Fitting an antibody to a DUF1573 domain

The surface this antibody covers consists of several strands and their adjoining loops, including a short loop of threonine, cysteine and glycine. Lysines and arginines give it many positive charges. It belongs to a DUF1573 domain-containing protein from Flavobacteriaceae, and the sequence used may be just one domain of that protein.

Target: MKNFFAIMMFVFAGVAMNAQANMKFDTDVVDYGTIIQNADGVRTFKVTNTGNEDLIIKDIKSTCGCTVPQKPKGPIAPGATAEIKVKYDTKRLGPIRKTITVYANTENSPYPLKIKGMINKE

Starting antibody Fv: VH: EVQLVESGGGLVQPDGSLRLSCAVSGYSLDEEVEDNWIRQAPGKGLEWVASVDSDEDRDYNPSVKGRITISRDDSKNTFYLQMNSLRAEDTAVYYCARKEATFYSNGFGVWGQGTLVTVSS VL: DIQLTQSPSSLSASVGDRVTITCRASQSIDSFFGSRLNWYQQKPGKAPKLLIYAAEKLESGVPSRFSGSGSGTDFTLTISSLQPEDFATYYCQQNDYYPFTFGQGTKVEIK

In silico complex, binder last:
Amino acid sequence: MKNFFAIMMFVFAGVAMNAQANMKFDTDVVDYGTIIQNADGVRTFKVTNTGNEDLIIKDIKSTCGCTVPQKPKGPIAPGATAEIKVKYDTKRLGPIRKTITVYANTENSPYPLKIKGMINKE
Amino acid sequence: EVQLVESGGGLVQPDGSLRLSCAVSGYSLDEEVEDNWIRQAPGKGLEWVASVDSDEDRDYNPSVKGRITISRDDSKNTFYLQMNSLRAEDTAVYYCARKEATFYSNGFGVWGQGTLVTVSS
Amino acid sequence: DIQLTQSPSSLSASVGDRVTITCRASQSIDSFFGSRLNWYQQKPGKAPKLLIYAAEKLESGVPSRFSGSGSGTDFTLTISSLQPEDFATYYCQQNDYYPFTFGQGTKVEIK
């Protein structure tokens, strides 16, 4: 056990990498499906920090005022998962097709997310 | 700094057509922004007319839907307002205005100087 | 549609006065991500100028005598000490839901 532990510690030291955060999303696209006007417009993207440094979401931008993102409070520790909420204005009839861009302290930033769906009249 | 310059205003007869242009400088149209037309009839308040965003989604005030079309041309850094079947109540100064699609929605932060459209016989 | 009603429609004031303008929305402005209620100043022959965004946030380059407050249906623009350059028409505007709408305006005149 003592020699086994020493070998494992040496291997870890030999593969040390630069500290880096990384975003991994469960999905890049959230589909509202077909919903009626004034239905609940809040949906969620799940992001996991797959890096070894705290993930900091700096900003989240959307393409119009009809789509409002909410970023997580505070840093996301390595291995942790957080939620990014988005609210779509469901008074708007017709197709949902919008891009939400996440800016973070990662090499895969900026990161595009999409929402889609259809809003029908009641 | 971003600048917006409207052009294409003038005198037009009822039921006529007119195309307004907004030239954008100091910023690229491929940024995450929303471009808008807002009008003001003489002596009156402000009325939002139409918007187009970087996903090319378009929205219109119900008062103009079916007669007015907004469009954008990223290669020319320009967006447009095509107005058809013009009526006397369309007489106004037309402003182009830019809204950044930000977390807090900053309002219409950049405006052009306006171009006058007069609908009269 | 969200109708915005400003009060008063006009007012007369002297340099140094505190001025308060109200904006009432016909429906609650959603505050889930911040209230998207904005204030503009317009002088004759000029384009509007953004003063306040998100109900309370001061636009870059705007003097600190301007402030905004409110939530839900009731919003206020305050000018703490009116200056000669502040005589203008003021508009509230919402972009919470389409169509985007403006209040009818409040004209601030010199007494």

All structures here are computer models, and all outcomes are predicted from them rather than measured. Numbering runs sequentially along each chain. Antibody residues are marked heavy or light, and each variant is compared with the baseline, the best design so far.

What happens on changing light aspartate 96 to lysine, at a CDR-L3 position that only grazes target Asp89? The modelled interface deteriorates, and the antibody cannot be placed reliably. No contacts are available to explain this, but a positive charge may be unwelcome near the target's lysines.

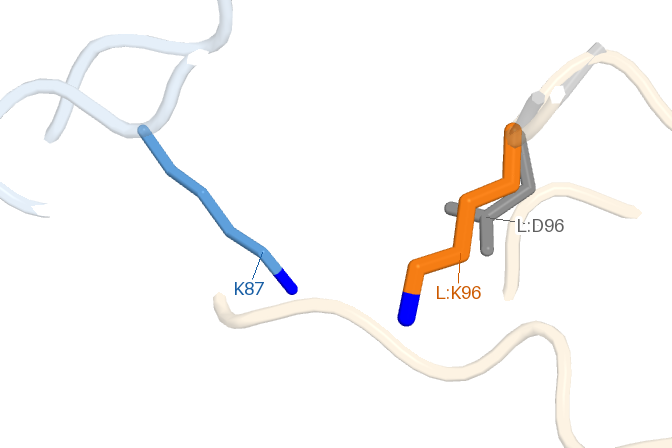
Light aspartate 96 to lysine beside target Lys87, with the old side chain gray, the new one orange and the target blue. Here and below, any dashes link polar atoms that lie close in one sampled model; the description keeps to bonds found in a majority of the models.

Heavy Asp57 in CDR-H2 forms a salt bridge with target Lys98, light Phe33 in CDR-L1 covers target Val68, Pro69, Gln70 and Lys87, and light Tyr98 in CDR-L3 rests on target Cys66 and Arg92. What follows from changing heavy aspartate 57 to glutamate, light phenylalanine 33 to tryptophan and light tyrosine 98 to lysine? This variant comes out behind in the prediction, with no dependable pose. Extra bulk or a lysine facing an arginine could be responsible, but the effects cannot be separated.

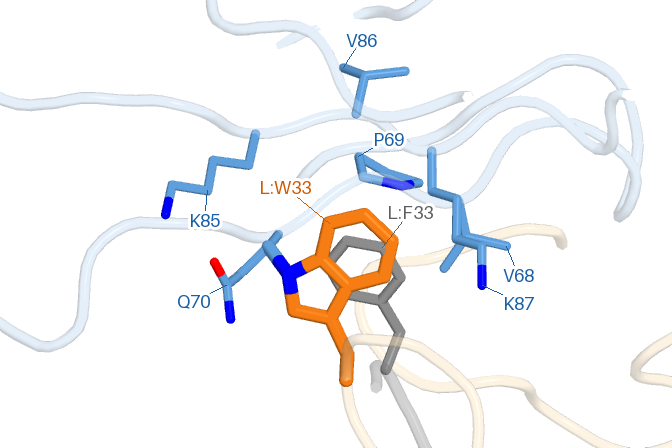
Light phenylalanine 33 to tryptophan, with target Val68, Pro69, Gln70 and Lys87.

How does the design respond to changing heavy aspartate 59 to glycine, where CDR-H2 makes a salt bridge with target Arg92? The mutation is predicted to diminish binding. Its pose is uncertain, but glycine cannot supply that charge pair and may also loosen the backbone.

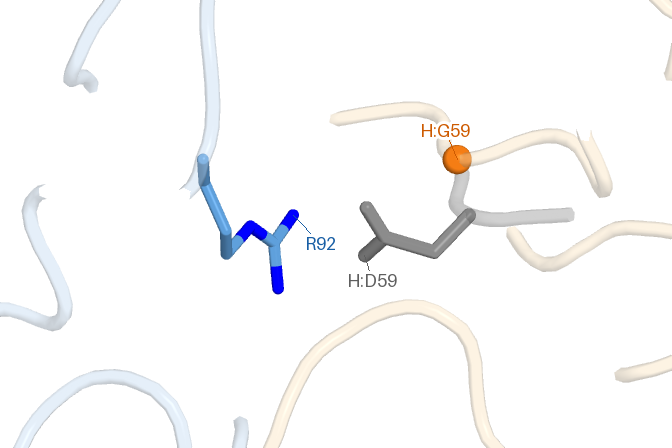
Heavy aspartate 59 to glycine, with target Arg92.

Heavy Glu34 in CDR-H1 brushes target Thr63, Cys64 and Gly65. Does changing heavy glutamate 34 to serine matter? The prediction is about level, so the baseline stays. Serine skims only target Thr63, and light Phe33 loses its packing against target Pro69. The glutamate apparently contributes little in this pose.

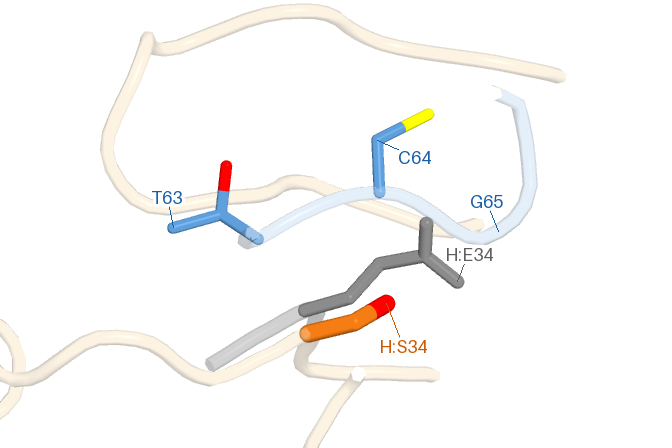
Heavy glutamate 34 to serine, with target Thr63, Cys64 and Gly65.

Heavy Asp53 in CDR-H2 touches target Thr63 and Cys64 and pairs with target Lys98. Heavy Phe103 in CDR-H3 lies against target Pro69 and Gln70, and light Tyr97 against target Asp89 and Lys91. What comes of changing heavy aspartate 53 to leucine, heavy phenylalanine 103 to leucine and light tyrosine 97 to arginine? The variant is inferior by the score and has no trustworthy pose. Losing a salt bridge and adding positive charge near a lysine are both plausible causes.

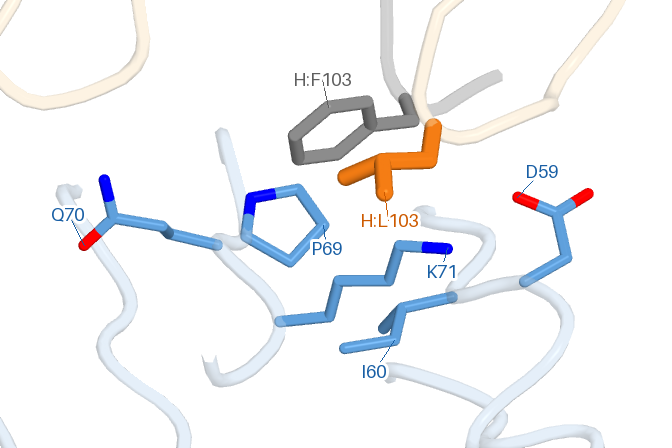
Heavy phenylalanine 103 to leucine, with target Pro69, Gln70 and Lys71.

Light Arg36 in CDR-L1 hydrogen-bonds to the backbone of target Gly65 and leans on target Val68. What is the effect of changing light arginine 36 to asparagine? The result is expected to be a weaker binder. Its contacts are unresolved, though asparagine is probably too short to do both jobs.

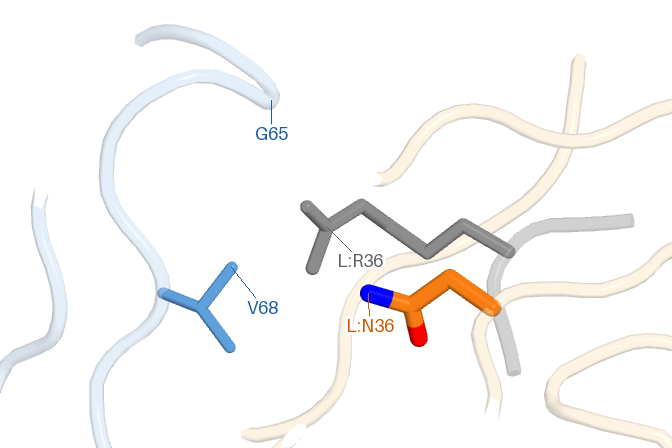
Light arginine 36 to asparagine, with target Gly65 and Val68.

What about changing only heavy phenylalanine 103 to asparagine, where the ring meets target Pro69 and Gln70? This variant falls behind in the prediction, without a clear pose. In this baseline, the ring may provide packing that asparagine does nothing to replace.

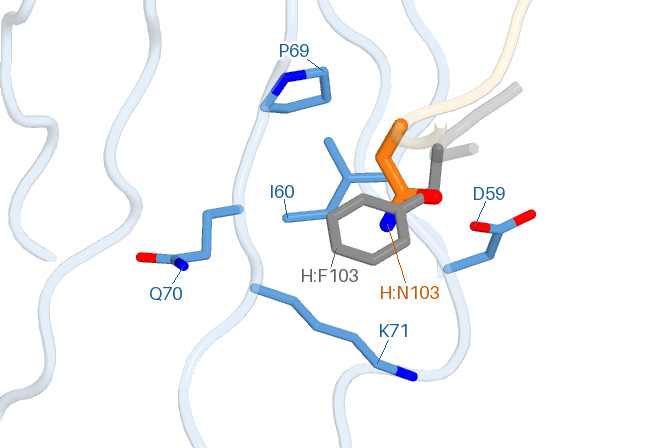
Heavy phenylalanine 103 to asparagine, with target Pro69, Gln70 and Lys71.

Heavy Ala101 in CDR-H3 sits against target Ser62 and Thr63, sharing a backbone hydrogen bond with the serine. What does changing heavy alanine 101 to glutamate do? The modelled interface improves greatly, and this variant becomes the baseline. Glutamate keeps the backbone bond and lies along target Ser62, Cys64 and Gly65. Heavy Glu34 now touches target Cys64 and bonds to the backbone of target Gly65, while heavy Thr102 bonds to target Asp59. The new glutamate forms no salt bridge, so the gain seems to come from better seating of the heavy loops.

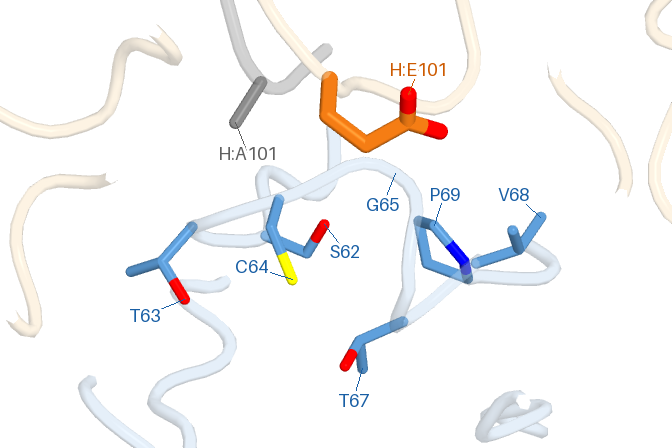
Heavy alanine 101 to glutamate, with target Ser62, Thr63, Cys64 and Gly65.

In this baseline, heavy Glu32 in CDR-H1 touches target Lys61 and hydrogen-bonds to target Thr101, light Asn95 grazes target Gly65, and light Asp96 pairs with target Lys87. How does a variant fare with heavy glutamate 32 to methionine, light asparagine 95 to glutamine and light aspartate 96 to tyrosine? It is far inferior by the score and cannot be positioned with confidence. Removing the salt bridge may contribute, although no mutation is tested alone.

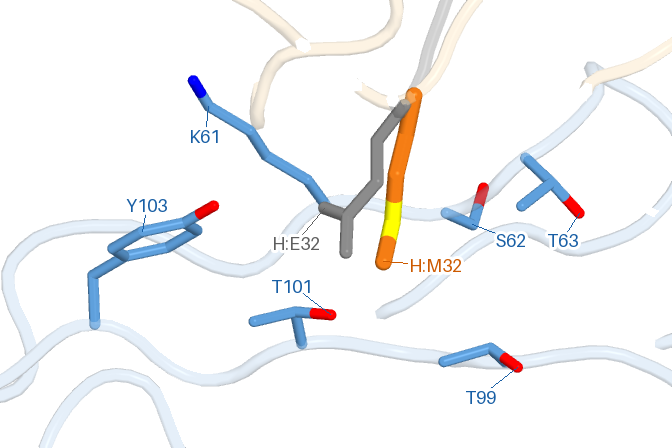
Heavy glutamate 32 to methionine, with target Lys61, Thr63 and Thr101.

Heavy Thr102 lies against target Asp59 and Lys61, hydrogen-bonding to the aspartate. What results from changing heavy threonine 102 to tryptophan? Predicted binding diminishes sharply, and no reliable pose emerges. Tryptophan lacks the hydroxyl and is probably too large to fit beside this strand.

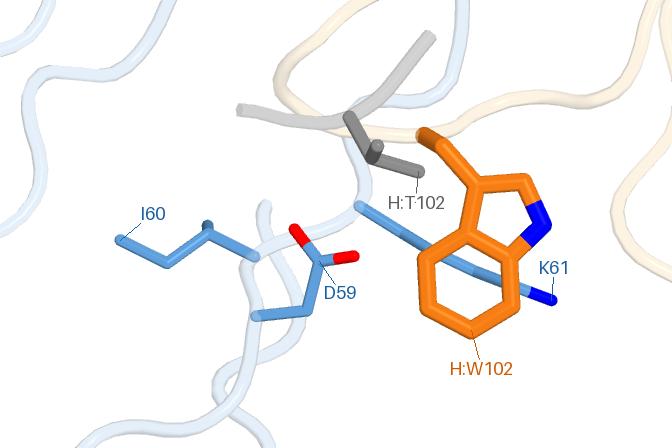
Heavy threonine 102 to tryptophan, with target Asp59, Ile60 and Lys61.

Heavy Asp55 in CDR-H2 hydrogen-bonds to target Thr63, light Asp30 in CDR-L1 pairs with target Lys87, and light Phe33 now spans target Val42, Val68 to Gln70, and Lys85 to Lys87. Where do heavy aspartate 55 to proline, light aspartate 30 to glycine and light phenylalanine 33 to histidine lead? The modelled interface deteriorates badly. Proline merely brushes target Arg97, glycine makes no lasting contact, and histidine keeps only target Val68. Light Phe32 picks up the three target valines, but CDR-H1 loses contacts with target Lys61 and Thr101. The combined losses likely outweigh that compensation.

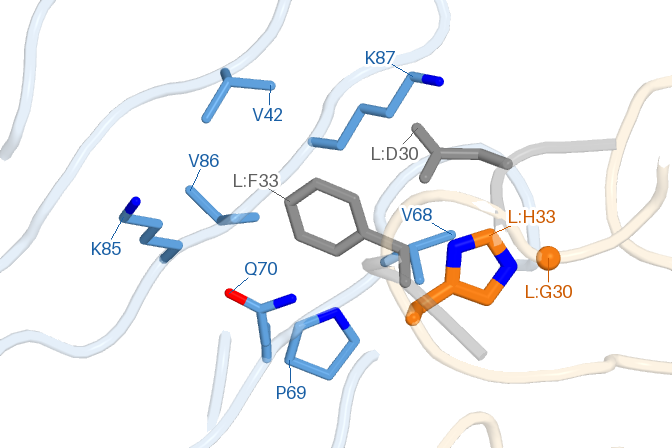
Light phenylalanine 33 to histidine and light aspartate 30 to glycine, with target Val42, Val68, Val86 and Lys87.

With heavy Glu34 now engaging target Cys64 and the Gly65 backbone, what follows from changing heavy glutamate 34 to glutamine? A much weaker binder is expected, and its pose is unsettled. The two side chains are similar in size, which suggests that the carboxylate matters. Serine was tolerated here earlier, but that was before the backbone bond had formed.

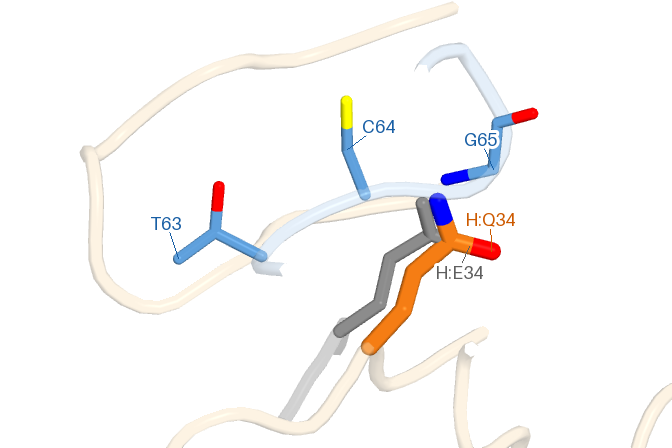
Heavy glutamate 34 to glutamine, with target Thr63, Cys64 and Gly65.

Heavy Glu32 contacts target Lys61 and Thr101, heavy Val33 skims target Thr63, and heavy Tyr104 rests on target Asp59 and Lys71. What happens with heavy glutamate 32 to methionine, heavy valine 33 to glycine and heavy tyrosine 104 to phenylalanine? The variant comes out ahead in the prediction, and all three mutations enter the baseline. Methionine stretches across target Lys61, Ser62, Thr63, Thr99 and Thr101, glycine makes only faint contact, and phenylalanine keeps the tyrosine's partners. Broader packing may outweigh the losses, which include a salt bridge from heavy Asp30 to target Lys61. The same methionine appeared in a variant that fell far behind, so the accompanying mutations evidently matter.

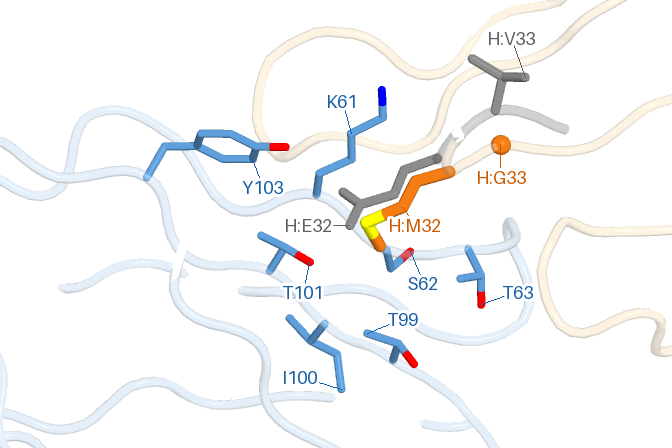
Heavy glutamate 32 to methionine and heavy valine 33 to glycine, with target Lys61, Ser62, Thr63, Thr99 and Thr101.

Heavy Thr102 still bonds to target Asp59, light Tyr97 touches target Asp89, and light Phe100 just reaches target Gly65. How do heavy threonine 102 to serine, light tyrosine 97 to glutamate and light phenylalanine 100 to glycine affect the design? They roughly tie with the baseline by the score and are not kept. Serine preserves the hydrogen bond, glycine has no steady partner, and glutamate pairs with target Lys91 as light Asp1 loses its own salt bridge there. Gains and losses appear to cancel.

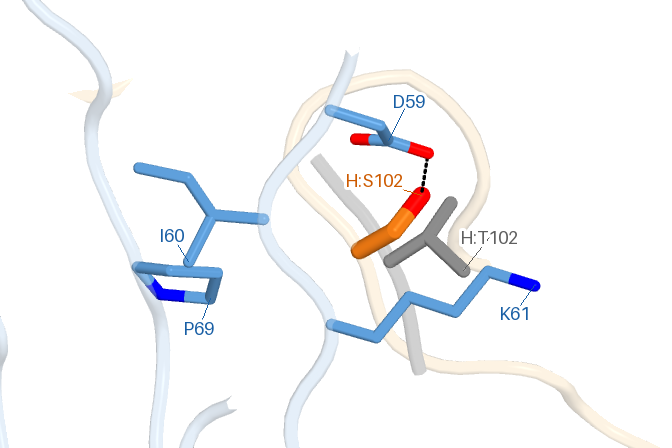
Heavy threonine 102 to serine, with target Asp59, Ile60 and Lys61.

Heavy Asp55 bonds to target Thr63 and the Thr99 backbone. Heavy Phe103 now touches target Gln70 and Lys71 and bonds through its backbone to target Asp59 and Ile60, while heavy Asn106 has no steady contact. What comes of heavy aspartate 55 to glutamate, heavy phenylalanine 103 to serine and heavy asparagine 106 to phenylalanine? Together they are predicted to boost binding, and they are carried forward. The longer glutamate bonds to both threonines and forms a salt bridge with target Lys98. Serine keeps the backbone bonds and adds side-chain bonds to target Asp59 and the Ile60 backbone, while the new phenylalanine finds no lasting partner. The added polar contacts probably help, though credit cannot be divided. Serine may succeed where asparagine did not because it is smaller, or because CDR-H3 now sits differently.

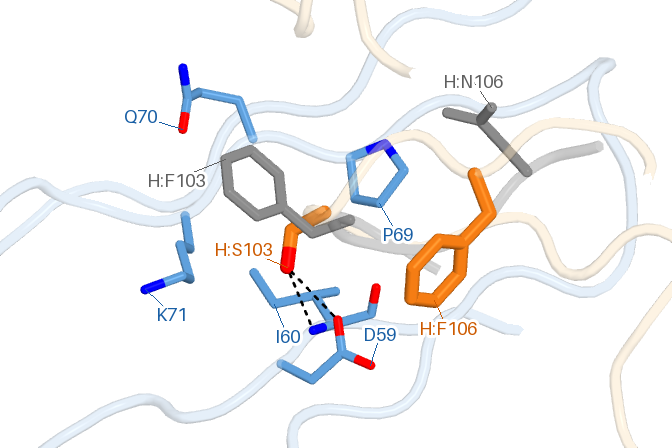
Heavy phenylalanine 103 to serine and heavy asparagine 106 to phenylalanine, with target Asp59, Ile60, Gln70 and Lys71.

This variant is the best overall, far ahead of the start in the prediction, although its interface is modelled with only moderate confidence.

Final design: VH: EVQLVESGGGLVQPDGSLRLSCAVSGYSLDEMGEDNWIRQAPGKGLEWVASVDSEEDRDYNPSVKGRITISRDDSKNTFYLQMNSLRAEDTAVYYCARKEETSFSFGFGVWGQGTLVTVSS VL: DIQLTQSPSSLSASVGDRVTITCRASQSIDSFFGSRLNWYQQKPGKAPKLLIYAAEKLESGVPSRFSGSGSGTDFTLTISSLQPEDFATYYCQQNDYYPFTFGQGTKVEIK

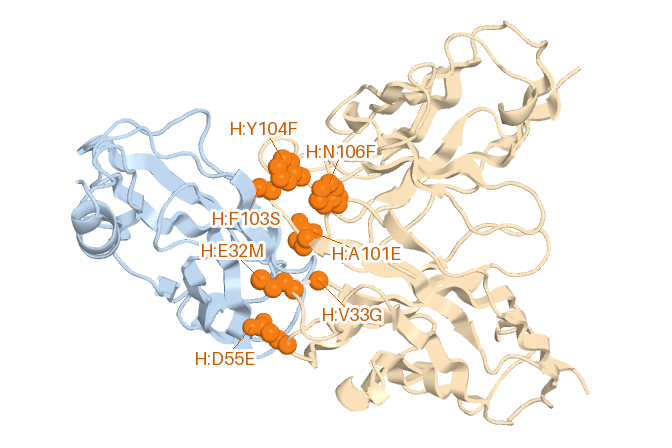
The final complex, with the target pale blue, the antibody pale orange and side chains that differ from the start as orange spheres.

The predictions favor acidic side chains facing the target's positive charges: heavy Asp53, Glu55 and Asp57 at target Lys98, heavy Asp59 at target Arg92, heavy Glu100 at target Lys61, and light Asp30 and Asp96 at target Lys87. Against the target's cysteine loop they favor glutamates at heavy 34 and 101, each supported by a single mutation. Along the strand from target Asp59 to Lys61, small hydroxyl side chains suit heavy 102 and, in the final setting, heavy 103.

For packing, the favored design uses a flexible methionine at heavy 32 beside a glycine, a long arginine at light 36, and aromatic rings at light 33 and 98, though only the arginine was tested alone. The predictions argue against removing paired acids, adding positive charge to CDR-L3, shortening light Arg36, neutralizing heavy Glu34 once it is engaged, or putting a bulky residue at heavy 102.